Student: The target is NADH dehydrogenase [ubiquinone] 1 alpha subcomplex assembly factor 3 from Rhodospirillales, possibly just one domain of it: MSLDISPEIPVGRQIIQRYGECRFVISELLYKCPVVVFSNKTNIWDVTLLPNDESILGLIPIILDEGHVDLLLLGCGEVISPLTENIRSEFKKKNIIVENMDTGAACRTFNVLIAEDRRVAAALIPVN

The starting binder is a 112-residue nanobody: EVQLVESGGGLVQAGGSLRLSCVASGISFMNHQMAWYRQPPGNERDWVATIKKGKTYYADSVKGRFTVSRDNAKNTLYLQMNSLEPEDTATYYCWDNEYQIWGQGTLVTVSS

Backbone model:
Amino acid sequence: MSLDISPEIPVGRQIIQRYGECRFVISELLYKCPVVVFSNKTNIWDVTLLPNDESILGLIPIILDEGHVDLLLLGCGEVISPLTENIRSEFKKKNIIVENMDTGAACRTFNVLIAEDRRVAAALIPVN
Amino acid sequence: EVQLVESGGGLVQAGGSLRLSCVASGISFMNHQMAWYRQPPGNERDWVATIKKGKTYYADSVKGRFTVSRDNAKNTLYLQMNSLEPEDTATYYCWDNEYQIWGQGTLVTVSS
Repeated sequence: MSLDISPEIPVGRQIIQRYGECRFVISELLYKCPVVVFSNKTNIWDVTLLPNDESILGLIPIILDEGHVDLLLLGCGEVISPLTENIRSEFKKKNIIVENMDTGAACRTFNVLIAEDRRVAAALIPVN
Repeated sequence: EVQLVESGGGLVQAGGSLRLSCVASGISFMNHQMAWYRQPPGNERDWVATIKKGKTYYADSVKGRFTVSRDNAKNTLYLQMNSLEPEDTATYYCWDNEYQIWGQGTLVTVSS
């Protein structure tokens, strides 16, 4: 009798390996565009490098389609930009906490939280 | 069993054209985010093009020359490559983002 056999998890966790020069390397794959990173996949995020409120609110259905997360890290470029309370309220209606930060901070925080098995996604704007 | 198989690679002169195919078996990839990547000799795998829900995205180096498309009836992803340059020489790989799987790759060699 074996008690230490665990089923193999079919898809490994996404890990953000590099950022900068307007690109990301995420789980060995190169992205040269905005992305939304989930625990099990990374999707193209179809926005400009300066997303407006509508584009940010558009993340809600994207996140809900992939399964619920408790926390969205919003890496909004080279410098932090404030989020309005209206945006935060719309995410909160879906039980999603939004934390905006620069893209580098979002990348590093995502990796830490994923390693802790947290239900987190990261929406990232590439930086230089 | 889910597999992606690329084909259509070969030797072509600069300025020429090729069409690569990626056939999926064991699944339908309709509505999946699918992509083409390429690995030049001695270099890392580099992004080429992505298709998601009818929208297409391209690396700057291939915009206007390459076109990604899919045929859901044939369960096949295509990459039409025009105006090929020697710098396009690489092994081209198909990627299904939903299943997180690669094809085997097909070699494209562009001679000057």

How does it sit on the target?

Tutor: All structures and binding changes here are computed predictions, not laboratory measurements. Numbering runs sequentially along each chain, without an antibody scheme.

The nanobody uses both framework and loops. Its Tyr37, Trp95 and Trp102 gather around target Leu29, its Trp47 lies against target Leu30 and Lys32, and its Asp46 pairs with that lysine. Binder Gln33 and Asn97 hydrogen-bond to a second target strand, Thr42 to Ile44, while binder Tyr57 covers target Ile44 and Asp46. Two salt bridges flank that strand: binder Lys55 to target Asp46, and binder Glu98 to target Lys41.

Student: What does the replacement Thr50Gln do in the binder's CDR2?

Tutor: It is predicted to bind worse. Threonine only grazes target Ile44, and with glutamine the binder has no reliable placement. Space for a longer side chain may be limited. The starting design remains the baseline.

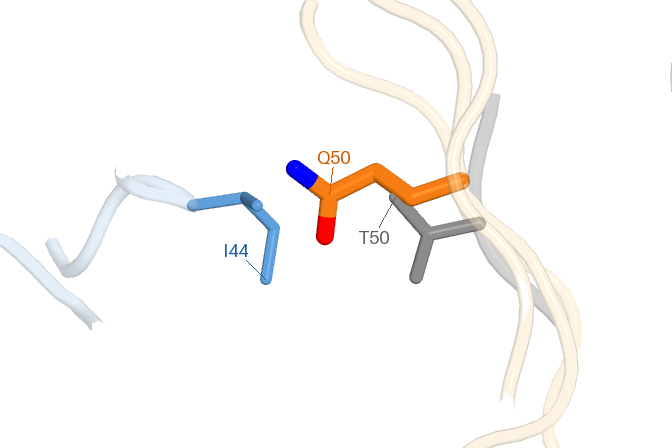
Thr50Gln near target Ile44, with the old side chain gray, the new one orange and the target blue. The close-ups each come from a single predicted structure, whose polar contacts are dashed; the discussion ignores those that don't recur across predictions.

Student: And Ser28Thr with Phe29Ile, in CDR1?

Tutor: The pair scores above the start and becomes the baseline. Neither position steadily touches the target before or after, so contacts do not explain the gain.

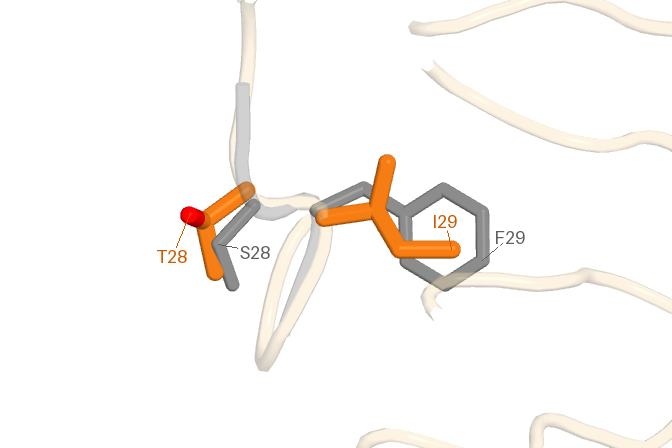
Ser28Thr and Phe29Ile, with no target residue close enough to draw.

Student: What about Lys52Arg in CDR2?

Tutor: Predicted binding is greatly improved. Lysine only brushes target Asn43, whereas arginine rests against Asn43 and Ile44 and hydrogen-bonds to the Ile44 backbone. Its broad, flat guanidinium group probably suits an exposed strand, offering both surface and hydrogen-bond donors. Arg52 is carried forward.

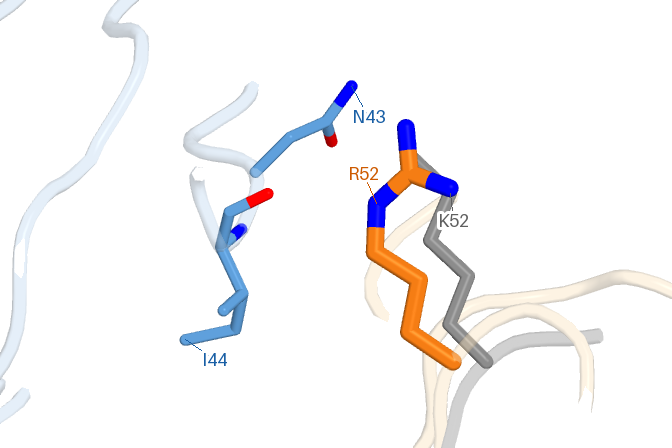
Lys52Arg beside target Asn43 and Ile44.

Student: How does Met30Leu in CDR1 fare?

Tutor: Predicted binding is essentially unchanged. Neither side chain has a lasting target contact, and the baseline keeps methionine.

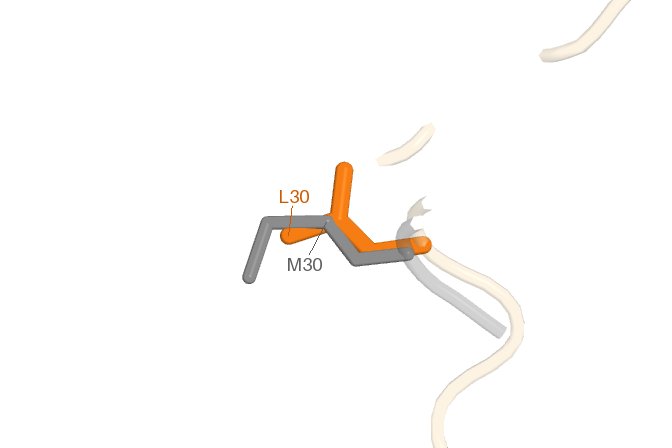
Met30Leu, with no target residue within drawing range.

Student: What comes of Tyr57Leu in CDR2 with Tyr99Arg in CDR3?

Tutor: The predicted effect is positive, and both join the baseline. Position 57 keeps its contact with target Ile44 but trades target Asp46 for Cys33, and binder Thr50 now settles against Ile44 too. Leucine may fit this nonpolar patch well. Position 99 has no steady contact either way, but this round cannot divide the credit.

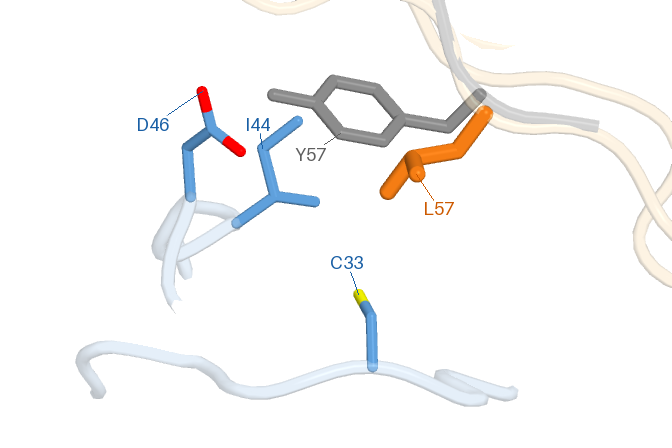
Tyr57Leu among target Cys33, Ile44 and Asp46.

Student: And Gln33Arg in CDR1 with Asn97Arg in CDR3?

Tutor: That scores far below the baseline and is dropped. Binder Gln33 bonds to the backbone of target Thr42 and Ile44, and binder Asn97 to the Thr42 backbone and Asn43. With two arginines, no dependable pose emerges. They may be too long for those close bonds, though either could be responsible.

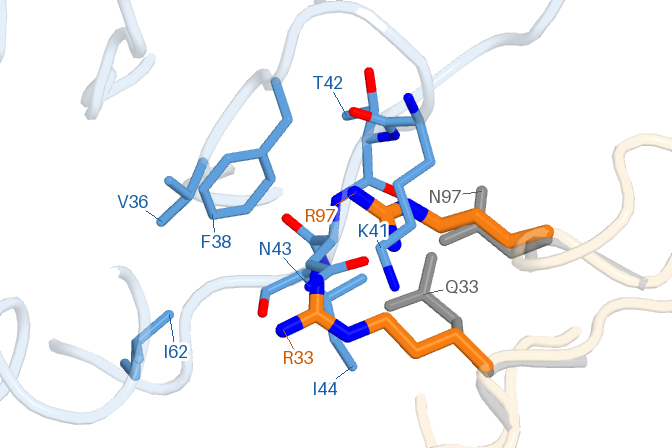
Gln33Arg and Asn97Arg laid onto the earlier design's pose, with target residues including Lys41, Thr42, Asn43 and Ile44.

Student: What does Leu57Val do?

Tutor: It scores about level, so leucine stays. The shorter valine hardly reaches target Cys33 and Ile44, which suggests that snug packing there is not essential.

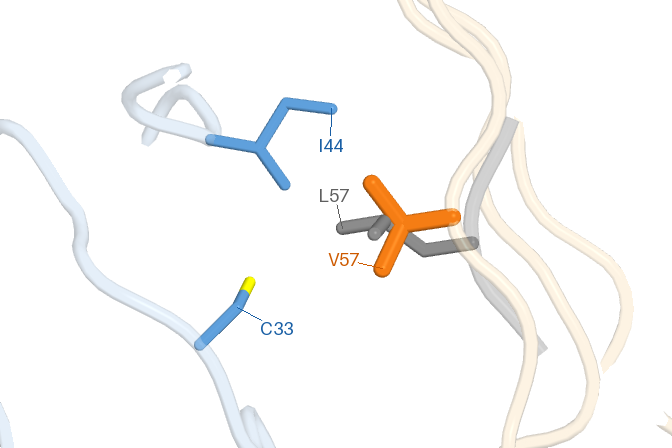
Leu57Val beside target Cys33 and Ile44.

Student: What about Thr50Lys with Lys55Asn, both in CDR2?

Tutor: Predicted binding is sharply reduced, and neither is kept. In the baseline, Thr50 leans on target Ile44 and Lys55 pairs with target Asp46, but the variant cannot be placed with confidence. A charge beside nonpolar Ile44 and a missing salt bridge are both plausible costs.

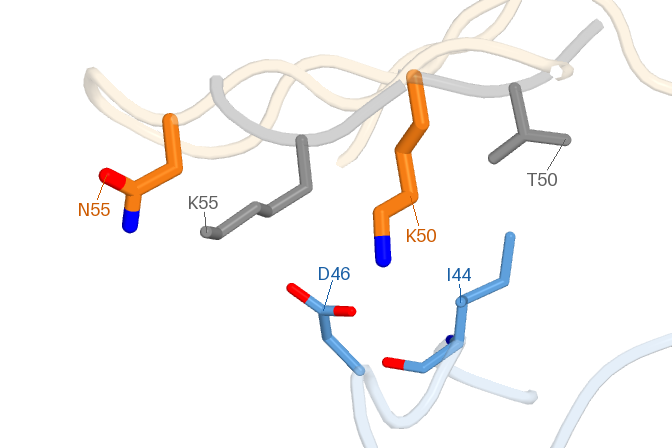
Thr50Lys and Lys55Asn near target Ile44 and Asp46.

Student: And Thr50Phe with Lys55Gly?

Tutor: This pair is predicted to bind worse, so the baseline stands. Phenylalanine reaches target Tyr31 as well as Ile44, while glycine gives up the salt bridge to target Asp46. Binder Arg52 takes over that bridge but leaves target Asn43. The new contacts apparently fail to cover the losses.

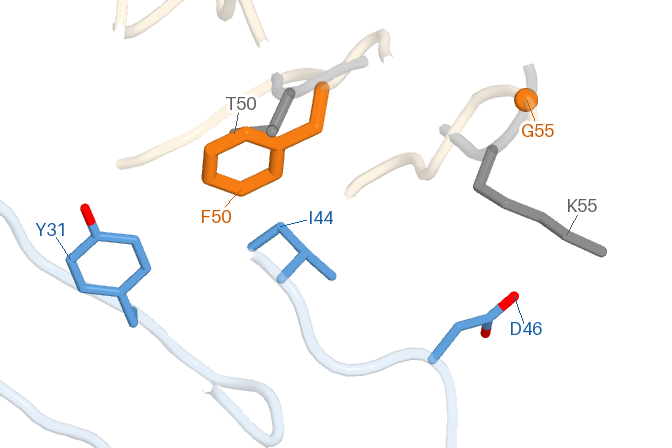
Thr50Phe and Lys55Gly with target Tyr31, Ile44 and Asp46.

Student: How do Trp95Tyr and Glu98Gln fare together in CDR3?

Tutor: Predicted binding is about the same, and neither is adopted. Position 95 lets go of target Leu29. Position 98 loses its salt bridge to target Lys41, but also sheds a like charge near target Glu66. The pose shifts: binder Gln33 swaps its bonds to the target backbone for one to Asn43, and binder Tyr37 gains packing and a hydrogen bond with target Tyr31. These changes may roughly cancel.

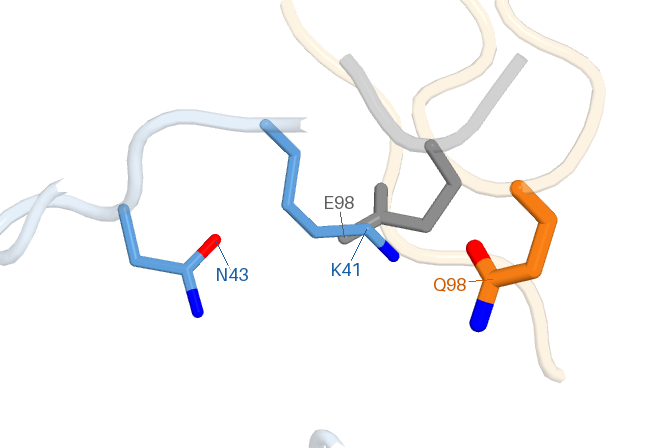
Glu98Gln near target Lys41 and Asn43.

Student: What about Asn97Thr with Glu98Asp?

Tutor: The predicted effect is strongly negative, and both are discarded. Aspartate keeps the salt bridge to target Lys41, but threonine merely rests on that lysine, without asparagine's bonds to target Thr42 and Asn43. The pose shifts, with binder Gln33 and Tyr37 changing contacts as in the previous round. That points toward position 97 as the cause, without isolating it.

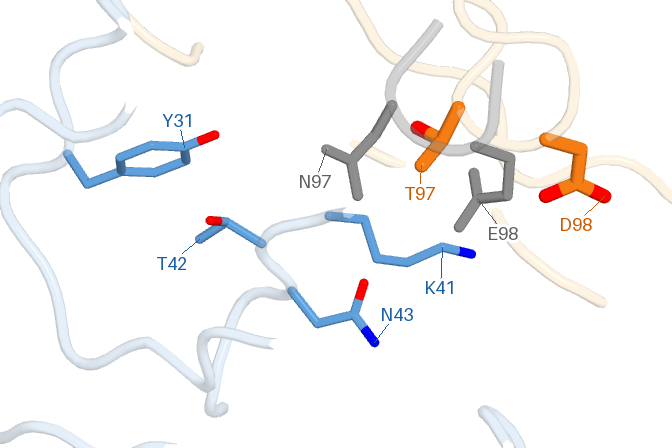
Asn97Thr and Glu98Asp with target Tyr31, Lys41, Thr42 and Asn43.

Student: And Arg52Ile with Leu57Phe?

Tutor: They score below the baseline and are left behind. Isoleucine loses arginine's packing against target Asn43 and Ile44. Phenylalanine touches target Ile44 and Asp46 and leaves Cys33, much like the original tyrosine. Either replacement could contribute.

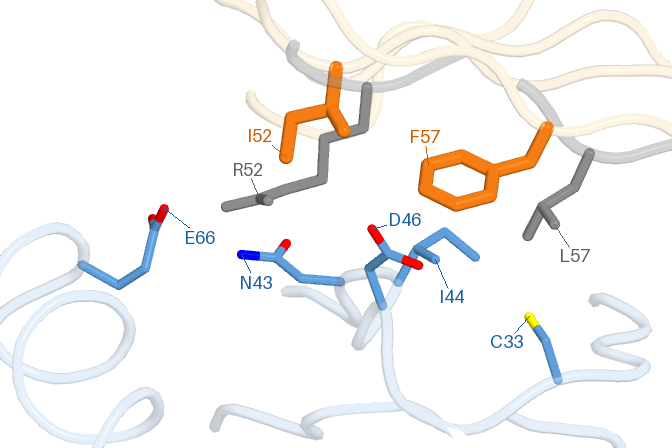
Arg52Ile and Leu57Phe with target Cys33, Asn43, Ile44, Asp46 and Glu66.

Student: What does Asn97Leu do alone?

Tutor: It is predicted to bind far worse, so asparagine stays. Leucine is similar in size, but its side chain cannot hydrogen-bond to target Thr42 or Asn43, and no trustworthy pose remains. The polar amide appears to be what this site needs.

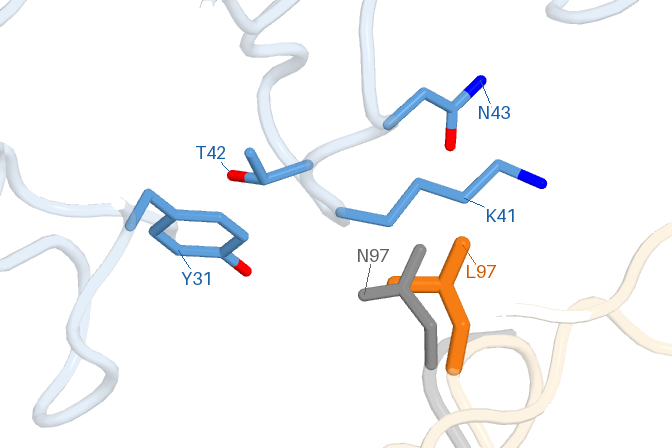
Asn97Leu near target Tyr31, Lys41, Thr42 and Asn43.

Student: What about Gly54Glu in CDR2 with Trp95Met in CDR3?

Tutor: Predicted binding is improved, making this the baseline. Position 54 has no steady contact before or after, and methionine gives up tryptophan's contact with target Leu29. Elsewhere, binder Tyr37 gains packing and a hydrogen bond with target Tyr31, and binder Glu44 meets target Leu30. Binder Gln33 loses its bonds to the target backbone and its contact with Asn43. Less bulk at 95 may let the framework settle closer, but neither replacement is tested alone.

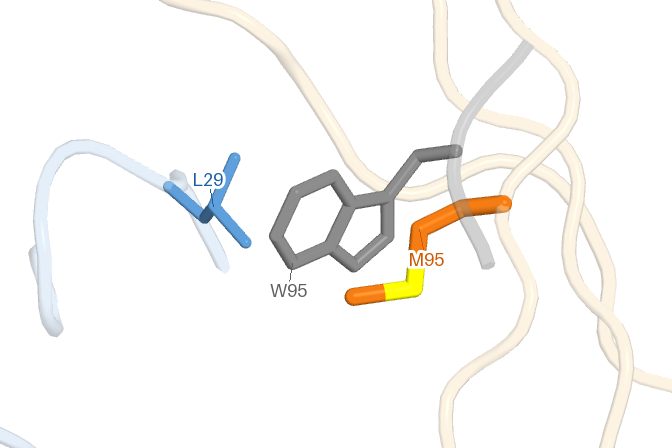
Trp95Met beside target Leu29.

Student: And Leu57Phe with Asn97Leu on that design?

Tutor: The pair scores far below it and is rejected. Binder Leu57 now lies on target Ile44 and Asp46, while Asn97 touches target Lys41 and still bonds to Thr42 and Asn43. The variant has no convincing placement. Given its earlier result, Asn97Leu could be enough to explain this.

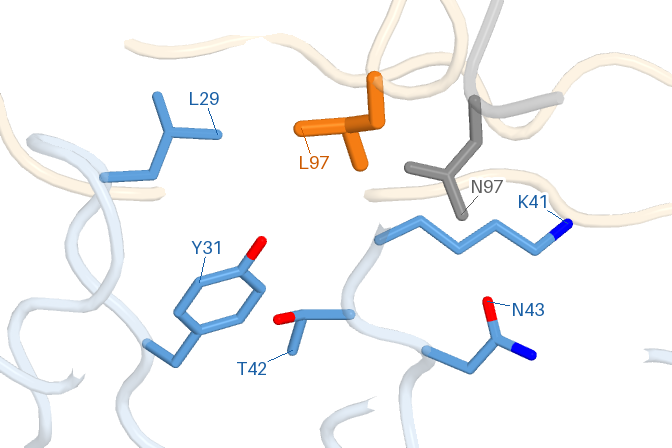
Asn97Leu with target Leu29, Tyr31, Lys41, Thr42 and Asn43.

Student: What comes of Glu98Tyr with Gln100Trp in CDR3?

Tutor: Predicted binding is greatly reduced, and the baseline holds. Both original residues engage target Lys41, Glu98 by charge and Gln100 by packing. With two bulky aromatics the pose becomes uncertain, perhaps because they crowd that target loop.

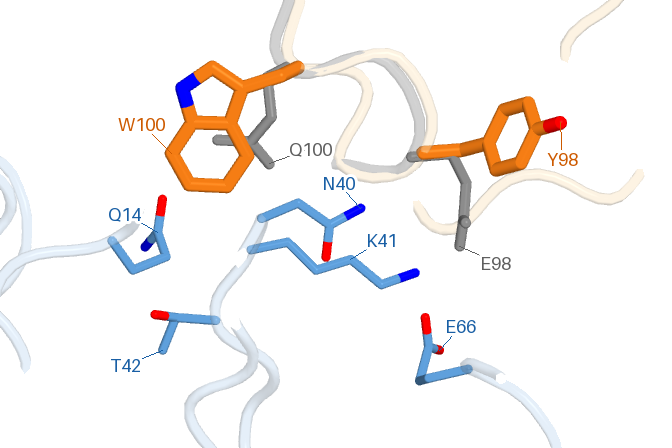
Glu98Tyr and Gln100Trp laid onto the earlier design's pose, with target Gln14, Asn40, Lys41, Thr42 and Glu66.

Student: How about Ile29Phe with Arg52His?

Tutor: The predicted effect is neutral, and neither is taken up. Neither position has a steady contact before or after, although binder Glu44 loses touch with target Leu30. Arg52 has already lost its contacts in this baseline, so a residue's value may change as the design around it changes.

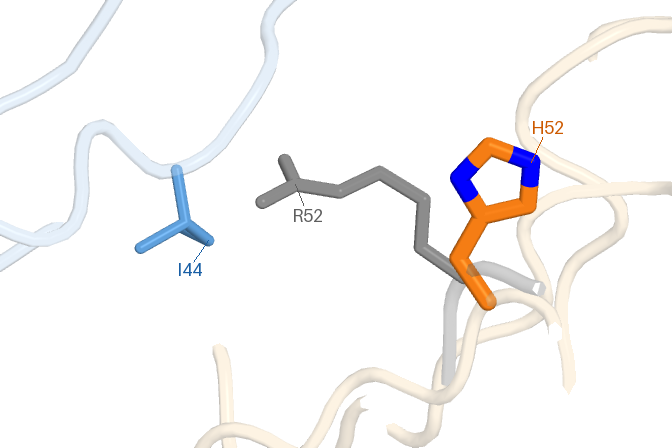
Arg52His near target Ile44.

Student: And Gln100Leu?

Tutor: It is predicted to bind much worse, so glutamine stays. Leucine lies against target Asn40 instead of Lys41, and binder Asn97 also loses its contact with that lysine. Glutamine may help hold CDR3 in place on this polar loop.

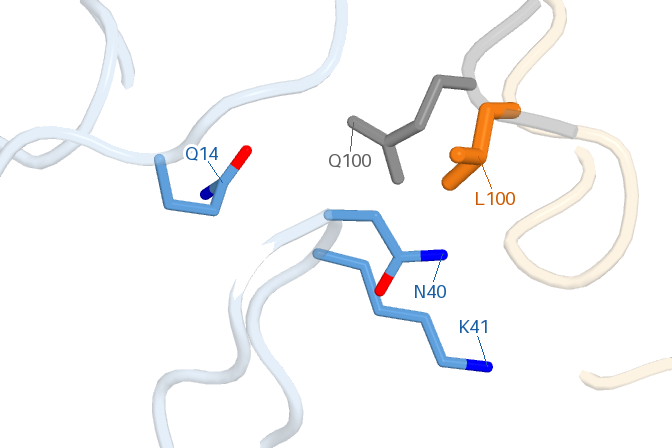
Gln100Leu among target Gln14, Asn40 and Lys41.

Student: Which design is best overall?

Tutor: The one carrying Ser28Thr, Phe29Ile, Lys52Arg, Gly54Glu, Tyr57Leu, Trp95Met and Tyr99Arg. It is predicted to bind far better than the start, with a confidently modelled interface: EVQLVESGGGLVQAGGSLRLSCVASGITIMNHQMAWYRQPPGNERDWVATIRKEKTLYADSVKGRFTVSRDNAKNTLYLQMNSLEPEDTATYYCMDNERQIWGQGTLVTVSS

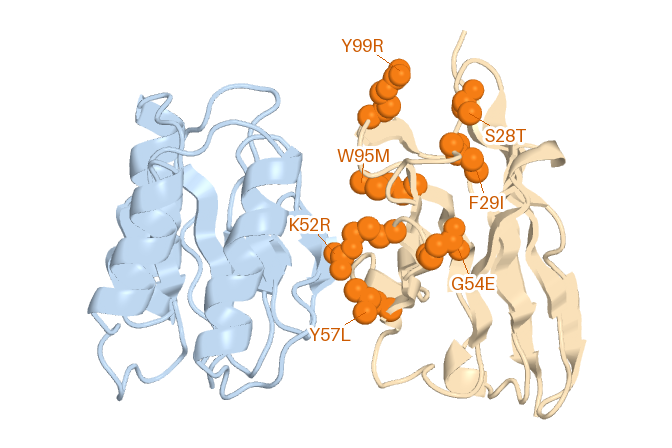
The whole final complex, with the target pale blue, the binder pale orange and side chains that differ from the start as orange spheres.

Student: So what does this target want from a binder?

Tutor: The predictions most clearly favor two amides in CDR3: Asn97, bonding to target Asn43 and the Thr42 backbone, and Gln100, resting on target Lys41. Leucine alone at either position is very costly.

The modelled framework supplies aromatic Tyr37, Trp47 and Trp102 over target Leu29, Tyr31, Cys33 and Ile44, while binder Arg45 and Trp47 make backbone bonds with target Leu30. Complementary charges surround these contacts: binder Glu44, Asp46 and Glu98 pair with target Arg18, Lys32 and Lys41, and binder Lys53 and Lys55 with target Asp65 and Asp46. None of these is tested alone, and the Glu98 bridge looks dispensable in one pairing.

Near target Ile44, the predictions favor a small threonine at binder position 50 and an aliphatic leucine or valine at 57. Arginine at 52 helps when it reaches the target strand, and 95 need not be aromatic. They argue against larger residues at 50 and, on the evidence of paired replacements only, against removing Lys55 or putting bulky aromatics at 98 and 100. Above all, they disfavor giving up the hydrogen bonds of Asn97.